# Designing a minibinder against a Sulfurimonas aquatica acyltransferase

This site on an acyltransferase from Sulfurimonas aquatica poses a mixed chemical problem. Its loops and strands place aromatic and aliphatic side chains among lysines and arginines, so a binder must cover greasy surface while accommodating positive charge. All structures and outcomes described here were computed, not measured.

Target sequence: MMKESDMRYIDKDAFVSKNAKIIGNGSLHIEAHAVIEDNVLIDLGQGGTIRIGYRSKLKYGCVLRSYDGKITIHDRSTIGEYSILAGHGGLIIGNAVIIAGHSYISAAGHIFSGMNDHIRFQGEIAKGIQIDDGVWIGARCVILDGTQLGENSIIGAGSIVTKSLNSNMVCYGSPCREVYDRYIKEEIV

Starting binder, 63 residues: SEDDLPEEEVEWLFGSAEDMVRPYRGTPEMAAALASAADMMRDFGATDSQVEEIARRVLKKLS

Predicted starting complex, target first:
């Protein structure tokens, strides 16, 4: 078992609630003025990496699971209450990203190509997720593996994102679709 | 106030909040959507005064 102190950095100006839990054998880096609220679970898995950037906030009850991958949250970003982030294939959240509560962002998927096998016996595919700077994600969204959400886009509450989205778009629905460009405001069919 | 966000960030928050709330225009859920956007603005760092003013502007624009 590796010594956890050799793999962890928590800036002296960061706030980590005593009721947050950090488990697993991996690398953790929490920058200055980051805030980790009560009942947050940070699970480093077996050799994963999690970084929480300057002034970013993990709100009450969030769950971050790196597995053997990496979760990077850059600066001034907020993860809303009870949201779940899975980093198996790599999850990058940019600067000034705001994710509302109860959202599920999972950089992992199951293989379901064989008609003779049950899905949970077919293994996992992990392509990764990139959420660019300034993206707002509404409450109760699901962001699936293999997607990139372009900068400054808005994801409406209750959306299920199954494919990449362009920058500067307002998007919503299940499945999520681009509805209009924020600068032009013309609806996109 | 010295804790207020710069005007550029306030305008960015206003645009984002408007776009977040717009899908609920004319529905009973609009108030809840605006409350959620207000929470997101506070999380970004807007003061209560700025959040209240931005929310008022959004309601006016979408009403």
């Amino acid at each position: 078992m590796m010594k956890e102190s050799d793999m962890r950095y928590i800036d002296k100006d960061a706030f980590v609630s005593k009721n947050a839990k950090i488990i697993g054998n991996g690398s953790l880096h929490i920058e200055a003025h980051a805030v980790i609220e009560d009942n947050v679970l940070i699970d480093l898995g077996q050799g994963g990496t999690i970084r929480i950037g300057y002034r970013s906030k993990l709100k009450y009850g969030c769950v971050l699971r790196s597995y053997d991958g990496k979760i990077t949250i850059h600066d001034r970003s907020t993860i809303g209450e009870y949201s779940i982030l899975a980093g198996h294939g790599g999850l990058i959240i940019g600067n000034a990203v705001i994710i509302a509560g109860h959202s599920y962002i999972s950089a992992a998927g199951h293989i379901f190509s064989g008609m003779n096998d049950h899905i949970r016996f077919q293994g996992e595919i992990a392509k990764g997720i990139q959420i660019d700077d300034g993206v707002w994600i509404g409450a109760r969204c699901v962001i699936l593996d293999g997607t990139q959400l372009g900068e400054n886009s808005i994801i409406g509450a209750g959306s299920i994102v199954t494919k990449s989205l362009n920058s500067n778009m307002v998007c919503y629905g299940s499945p999520c679709r681009e509805v209009y460009d924020r600068y032009i405001k013309e609806e996109i069919v | 106030s010295e804790d207020d966000l710069p005007e550029e960030e306030v305008e960015w928050l206003f645009g984002s909040a408007e776009d977040m709330v717009r899908p609920y225009r004319g529905t009973p859920e609009m108030a809840a959507a605006l409350a959620s956007a207000a929470d997101m603005m506070r999380d970004f760092g807007a003061t209560d005064s700025q959040v209240e003013e931005i929310a008022r502007r959004v309601l006016k624009k979408l009403s």

The binder's first helix lay along the target's W136, I154, Y180 and R182, while its second met K59, T78 and I98. Each variant was built on and compared with the template, meaning the best design up to that point. Substitutions always refer to the binder.

## 1. R22I

R22, in the first helix, rested against the target's Y180 and hydrogen-bonded to it. With isoleucine there, computed binding went down sharply, and the complex could not be modelled with confidence. A short, branched hydrocarbon probably could not replace arginine's reach and polar tip.

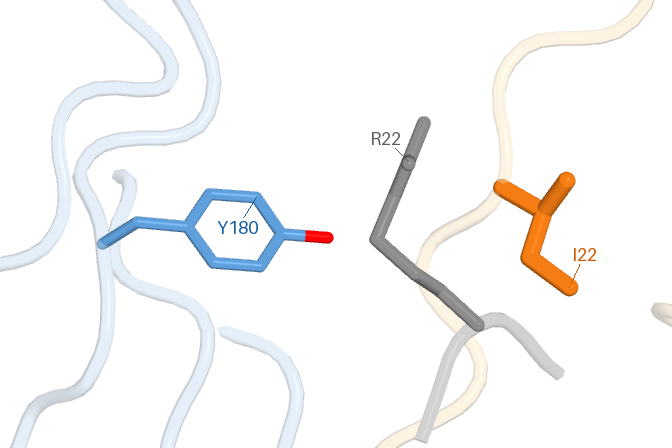
R22I overlaid on the template's pose near Y180, with the old side chain gray, the new one orange and target residues blue. Each close-up shows one of several predicted models, with close polar atoms joined by dashes; a bond that most other predictions lack is treated as absent in the text.

## 2. L5F

The loop residue L5 only grazed the target's R76. Phenylalanine was predicted to be strongly deleterious and left the binder's placement uncertain. So faint an original contact does not explain the loss.

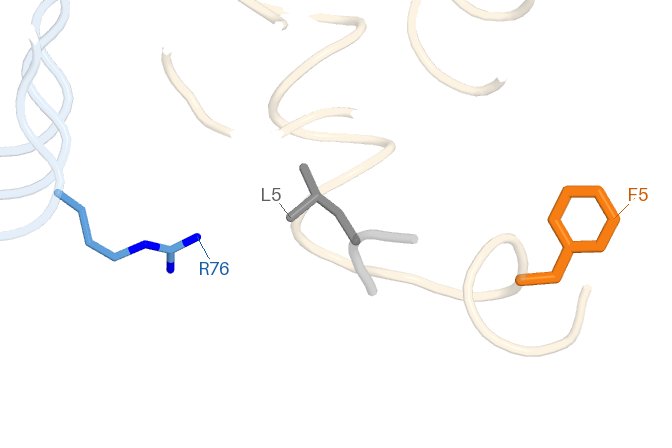
L5F overlaid on the template's pose near the target's R76.

## 3. D43E

In the second helix, D43 formed a salt bridge with the target's K59 and sat against T78. The glutamate variant scored below the template, with no reliable binding mode. Since the charge was unchanged, the extra methylene may have put the carboxylate out of position.

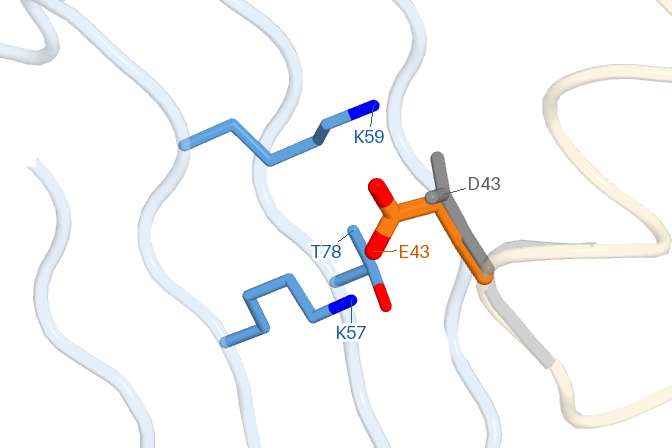
D43E overlaid on the template's pose near the target's K57, K59 and T78.

## 4. G15S

G15, in the first helix, made only glancing contact with the target's R182. The modelled interface improved with serine, and this variant became the template. S15 hydrogen-bonded to R182 through both side chain and backbone, suggesting that a small hydroxyl group suited this polar spot.

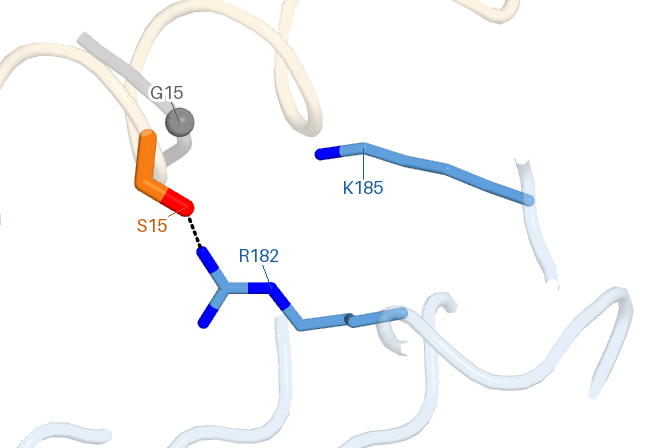
G15S beside the target's R182 and K185.

## 5. M20T

M20 lay against the target's W136 and I154 from the first helix. Threonine was predicted to be harmful. It scarcely reached either residue, and although the binder's D19 gained contact with I154, the shorter side chain probably left this hydrophobic patch underfilled.

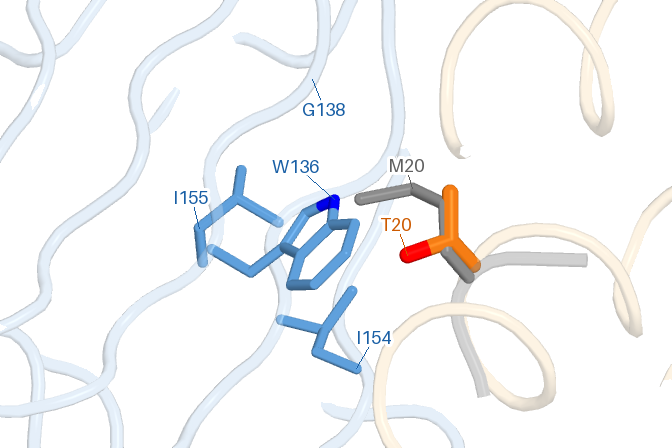
M20T with the target's W136, G138 and I154.

## 6. E9F and F44M

E9, in the first helix, formed a salt bridge with the target's R76, while F44, in the second, covered R76, A96 and I98. The double variant scored far below the template and had no dependable placement. Losing the charge pair, the aromatic ring or both could have been responsible.

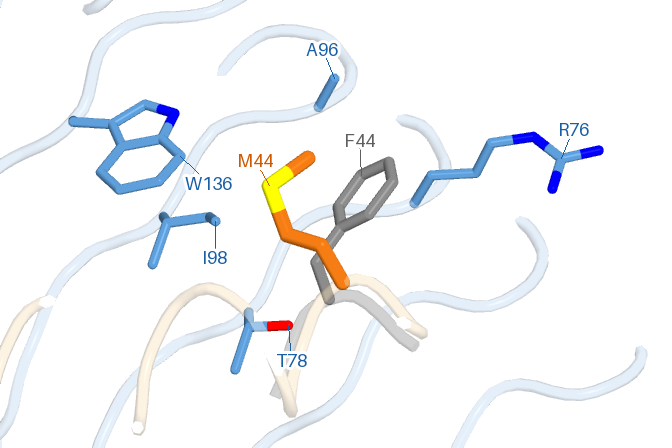
F44M with the target's R76, A96 and I98.

## 7. P23R

P23, in the loop after the first helix, leaned on the target's Y172. Computed binding went up with arginine, which was carried forward. R23 kept the Y172 contact, while the binder's D19 stopped packing against the target's R182. Arginine can lie favorably along an aromatic ring, but the contacts did not clearly account for the gain.

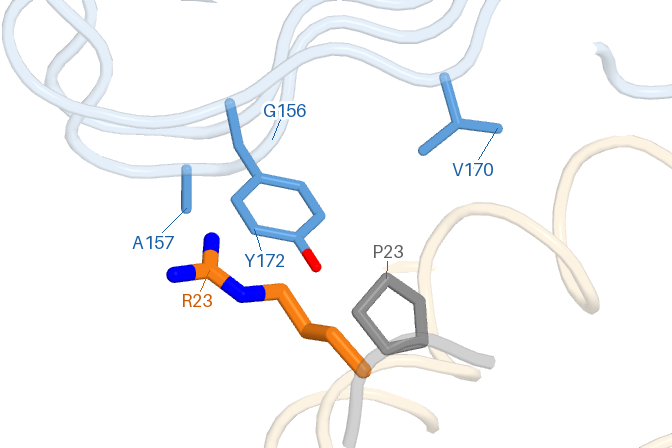
P23R near the target's A157, V170 and Y172.

## 8. M20I and R23Y

M20 contacted the target's W136 and I154, and R23 contacted Y172. Replacing both was predicted to be very harmful, and no credible complex emerged. Isoleucine, like threonine, branches near the backbone and may have lacked methionine's reach, though the tyrosine could equally have been at fault.

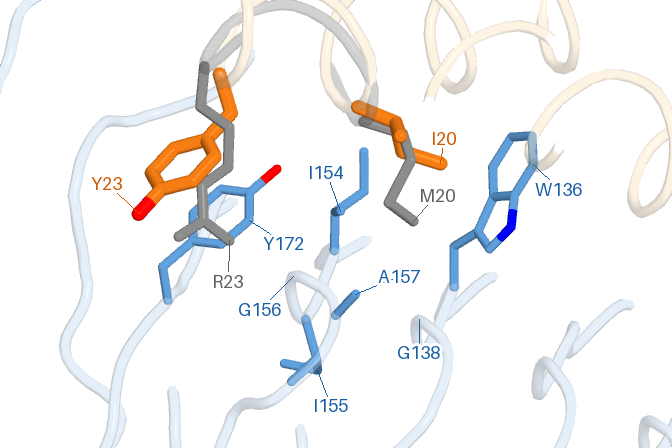
M20I and R23Y with the target's W136, I154 and Y172.

## 9. L13H and D19Y

L13, in the first helix, touched the target's W136. Further along, D19 packed against the target's V170 and Y180, hydrogen-bonded to Y180 and formed salt bridges with R182 and K185. The modelled interface deteriorated severely, leaving the binding mode unresolved. The pair removed an acid and made a hydrophobic position more polar, and these effects could not be separated.

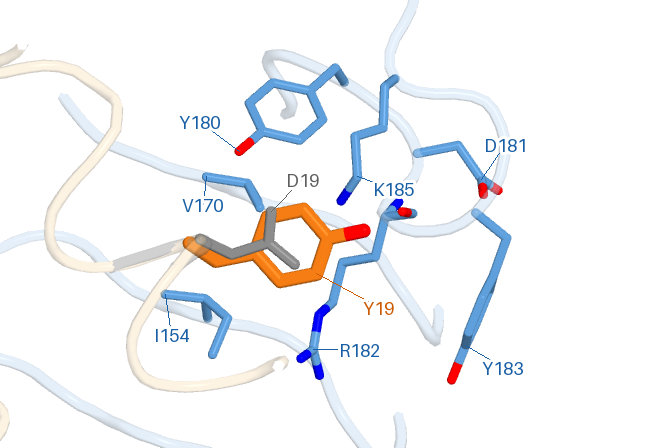
D19Y overlaid on the template's pose near the target's V170, Y180, R182 and K185.

## 10. L13M and R23K

L13 and R23 rested on the target's W136 and Y172, respectively. Together the substitutions sent computed binding far down, with no trustworthy pose. Both preserved the general chemistry, so side-chain shape may have mattered at one position or both.

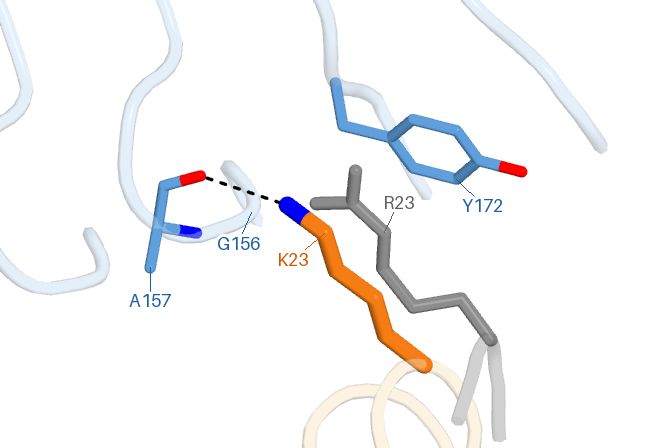
R23K near the target's G156, A157 and Y172.

## 11. D43Y and F44M

Besides its salt bridge to the target's K59, D43 now touched T78 and made backbone hydrogen bonds with K57 and T78. F44 covered the target's R76, A96 and I98. This variant scored well below the template and could not be placed reliably. Removing the acid beside two lysines was a plausible cause, but the contribution of F44M remained unknown.

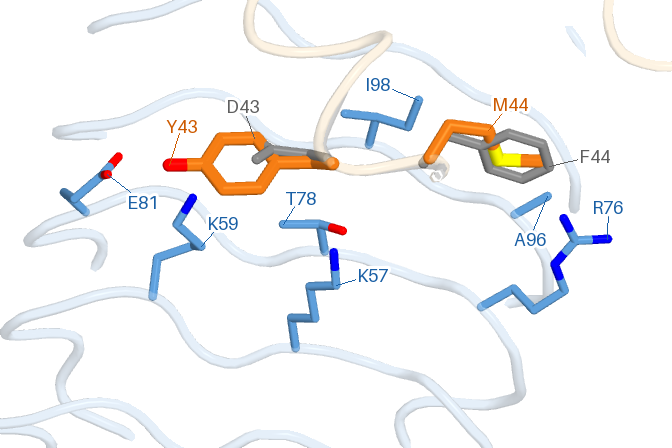
D43Y and F44M overlaid on the template's pose near the target's K59, R76, T78 and I98.

## 12. R22Q and D43E

R22 lay on the target's Y180, close to the like-charged K185, and D43 paired with K59. The combination was predicted to be highly deleterious, and its pose was uncertain. Any relief of charge repulsion was apparently outweighed. D43E had already scored lower alone on an earlier template, so R22Q could not take all the blame.

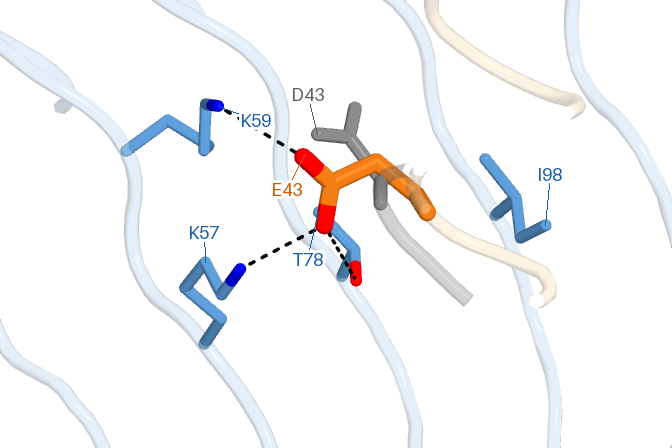
D43E with the target's K57, K59 and T78.

## 13. L5I

L5 brushed the target's R76. Isoleucine was predicted to be neutral, and the template kept leucine. I5 touched R76 just as lightly, while the binder's D19 regained packing against the target's R182. This position seemed to tolerate a similar-sized aliphatic residue better than an aromatic ring.

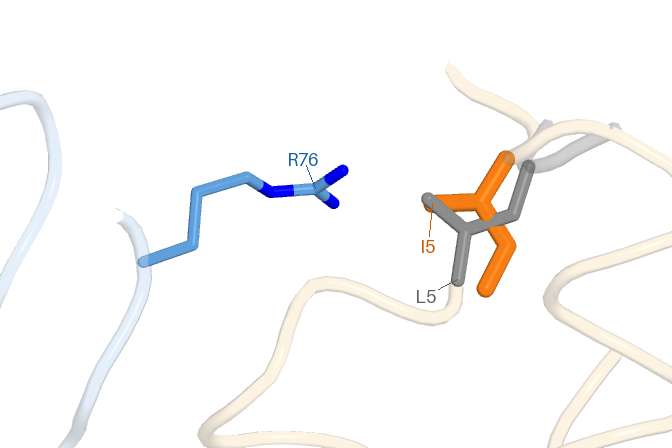
L5I beside the target's R76.

## 14. R42W

R42, in the second helix, made marginal contact with the target's K57. With tryptophan, the modelled interface deteriorated greatly. W42 found no lasting partner, and the neighboring D43 lost its backbone hydrogen bond with K57. The bulky ring may have disturbed the helix's seating, though these small contact changes hardly explain so large a drop.

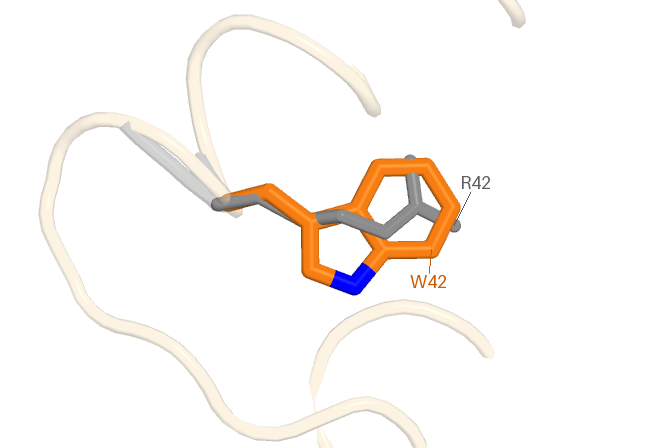
R42W, with no target residue close enough to be drawn.

## 15. D19N

D19 contacted the target's V170 and Y180 and paired with R182 and K185. Asparagine drove computed binding steeply down, and no convincing complex remained. The amide is nearly the same size but uncharged, which points to the negative charge as the important feature. That reading also fits the variant containing D19Y.

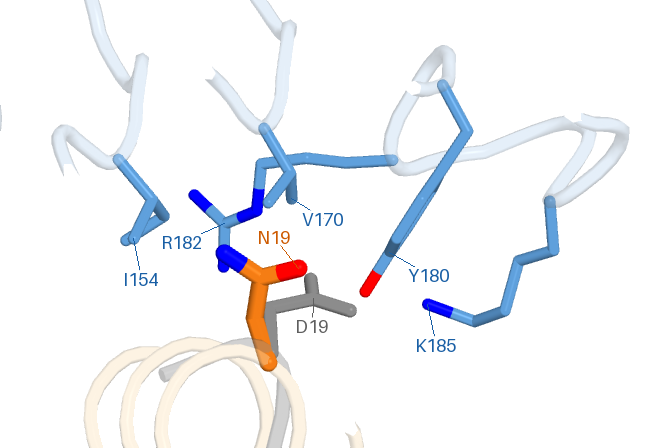
D19N overlaid on the template's pose near the target's Y180, R182 and K185.

## 16. L13F and R22M

L13 sat against the target's W136, and R22 against Y180. The variant scored far below the template, its binding mode unsettled. Every replacement of R22 had removed the guanidinium group, which may have suited the tyrosine ring, but phenylalanine might also have crowded W136.

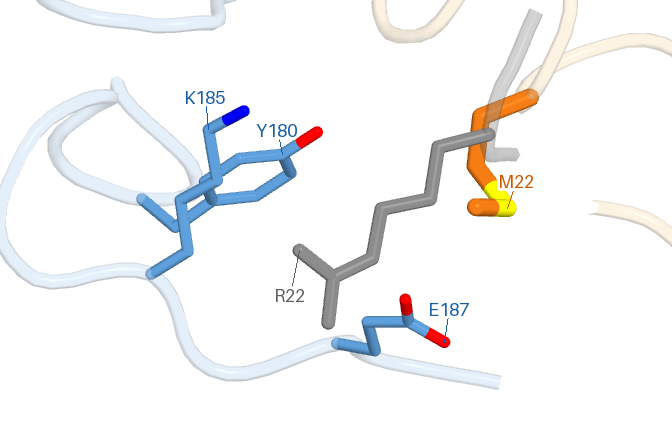
R22M near the target's Y180, K185 and E187.

## 17. S16N and S36Q

S16, in the first helix, touched the target's W136 and hydrogen-bonded to R182. S36, in the second, had no persistent target contact. The pair was predicted to be beneficial, and both substitutions entered the template.

N16 kept serine's contacts and added the target's I154, while Q36 hydrogen-bonded to the backbone of A139. Elsewhere, the binder's D19 regained packing against R182, and D43 lost its backbone hydrogen bond with T78. The longer amides probably reached groups that serine could not, although neither was tested alone.

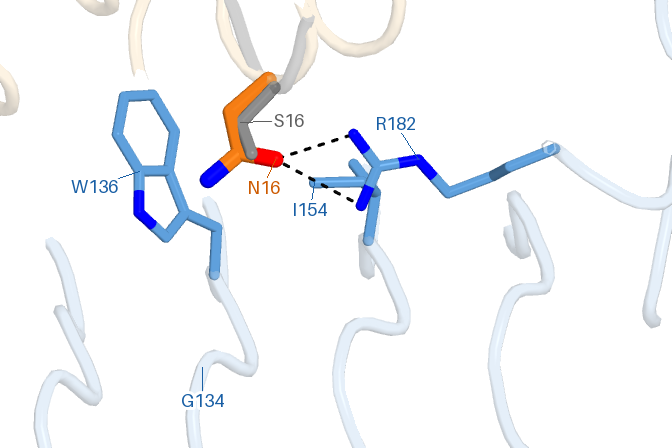
S16N with the target's W136, I154 and R182.

## 18. Q36K

Q36 hydrogen-bonded to the backbone of the target's A139. Lysine was predicted to be severely harmful, and confidence in the pose was lost. A charged amine is costly to bury and can only donate hydrogen bonds, so it may have fitted this spot less well than a neutral amide.

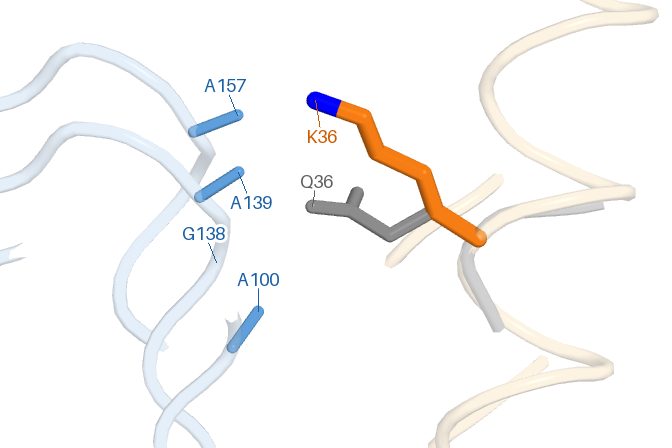
Q36K overlaid on the template's pose near the target's A100, G138 and A139.

## The final design

The best design was variant 17, carrying G15S, S16N, P23R and S36Q. It scored far above the starting binder and had a confidently predicted interface, in which R23 also hydrogen-bonded to the backbone of the target's A157.

Final sequence: SEDDLPEEEVEWLFSNAEDMVRRYRGTPEMAAALAQAADMMRDFGATDSQVEEIARRVLKKLS

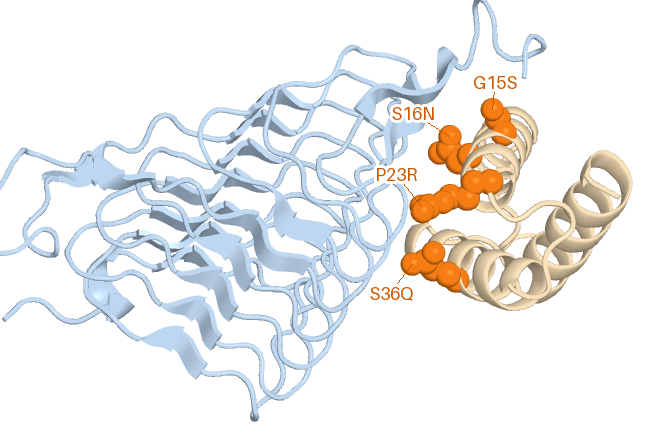
The final complex, with the target pale blue, the binder pale orange and side chains that differ from the start as orange spheres.

## What this target wants from a binder

The predictions favored a hydrophobic center bordered by well-placed polar groups. Binder residues W12, L13, M20 and M40 covered the target's W136, with M20 extending to I154 and M40 and F44 to I98. The evidence for a long side chain at position 20 was direct, whereas L13 and F44 were changed only in pairs, and W12 and M40 never.

Around that center, the models favored aspartate at binder position 19 for the target's R182 and at 43 for K59, while E9 paired with R76. They preferred arginines at 22 and 23 against the target's Y180 and Y172, and serine at 15 for R182. Neutral amides at 16 and 36 were predicted to help as a pair.

The predictions argued against neutralizing D19, lengthening D43, shortening M20, replacing R22 or putting lysine at 36. They also disfavored aromatic rings at 5 and 42, even though those positions hardly met the target.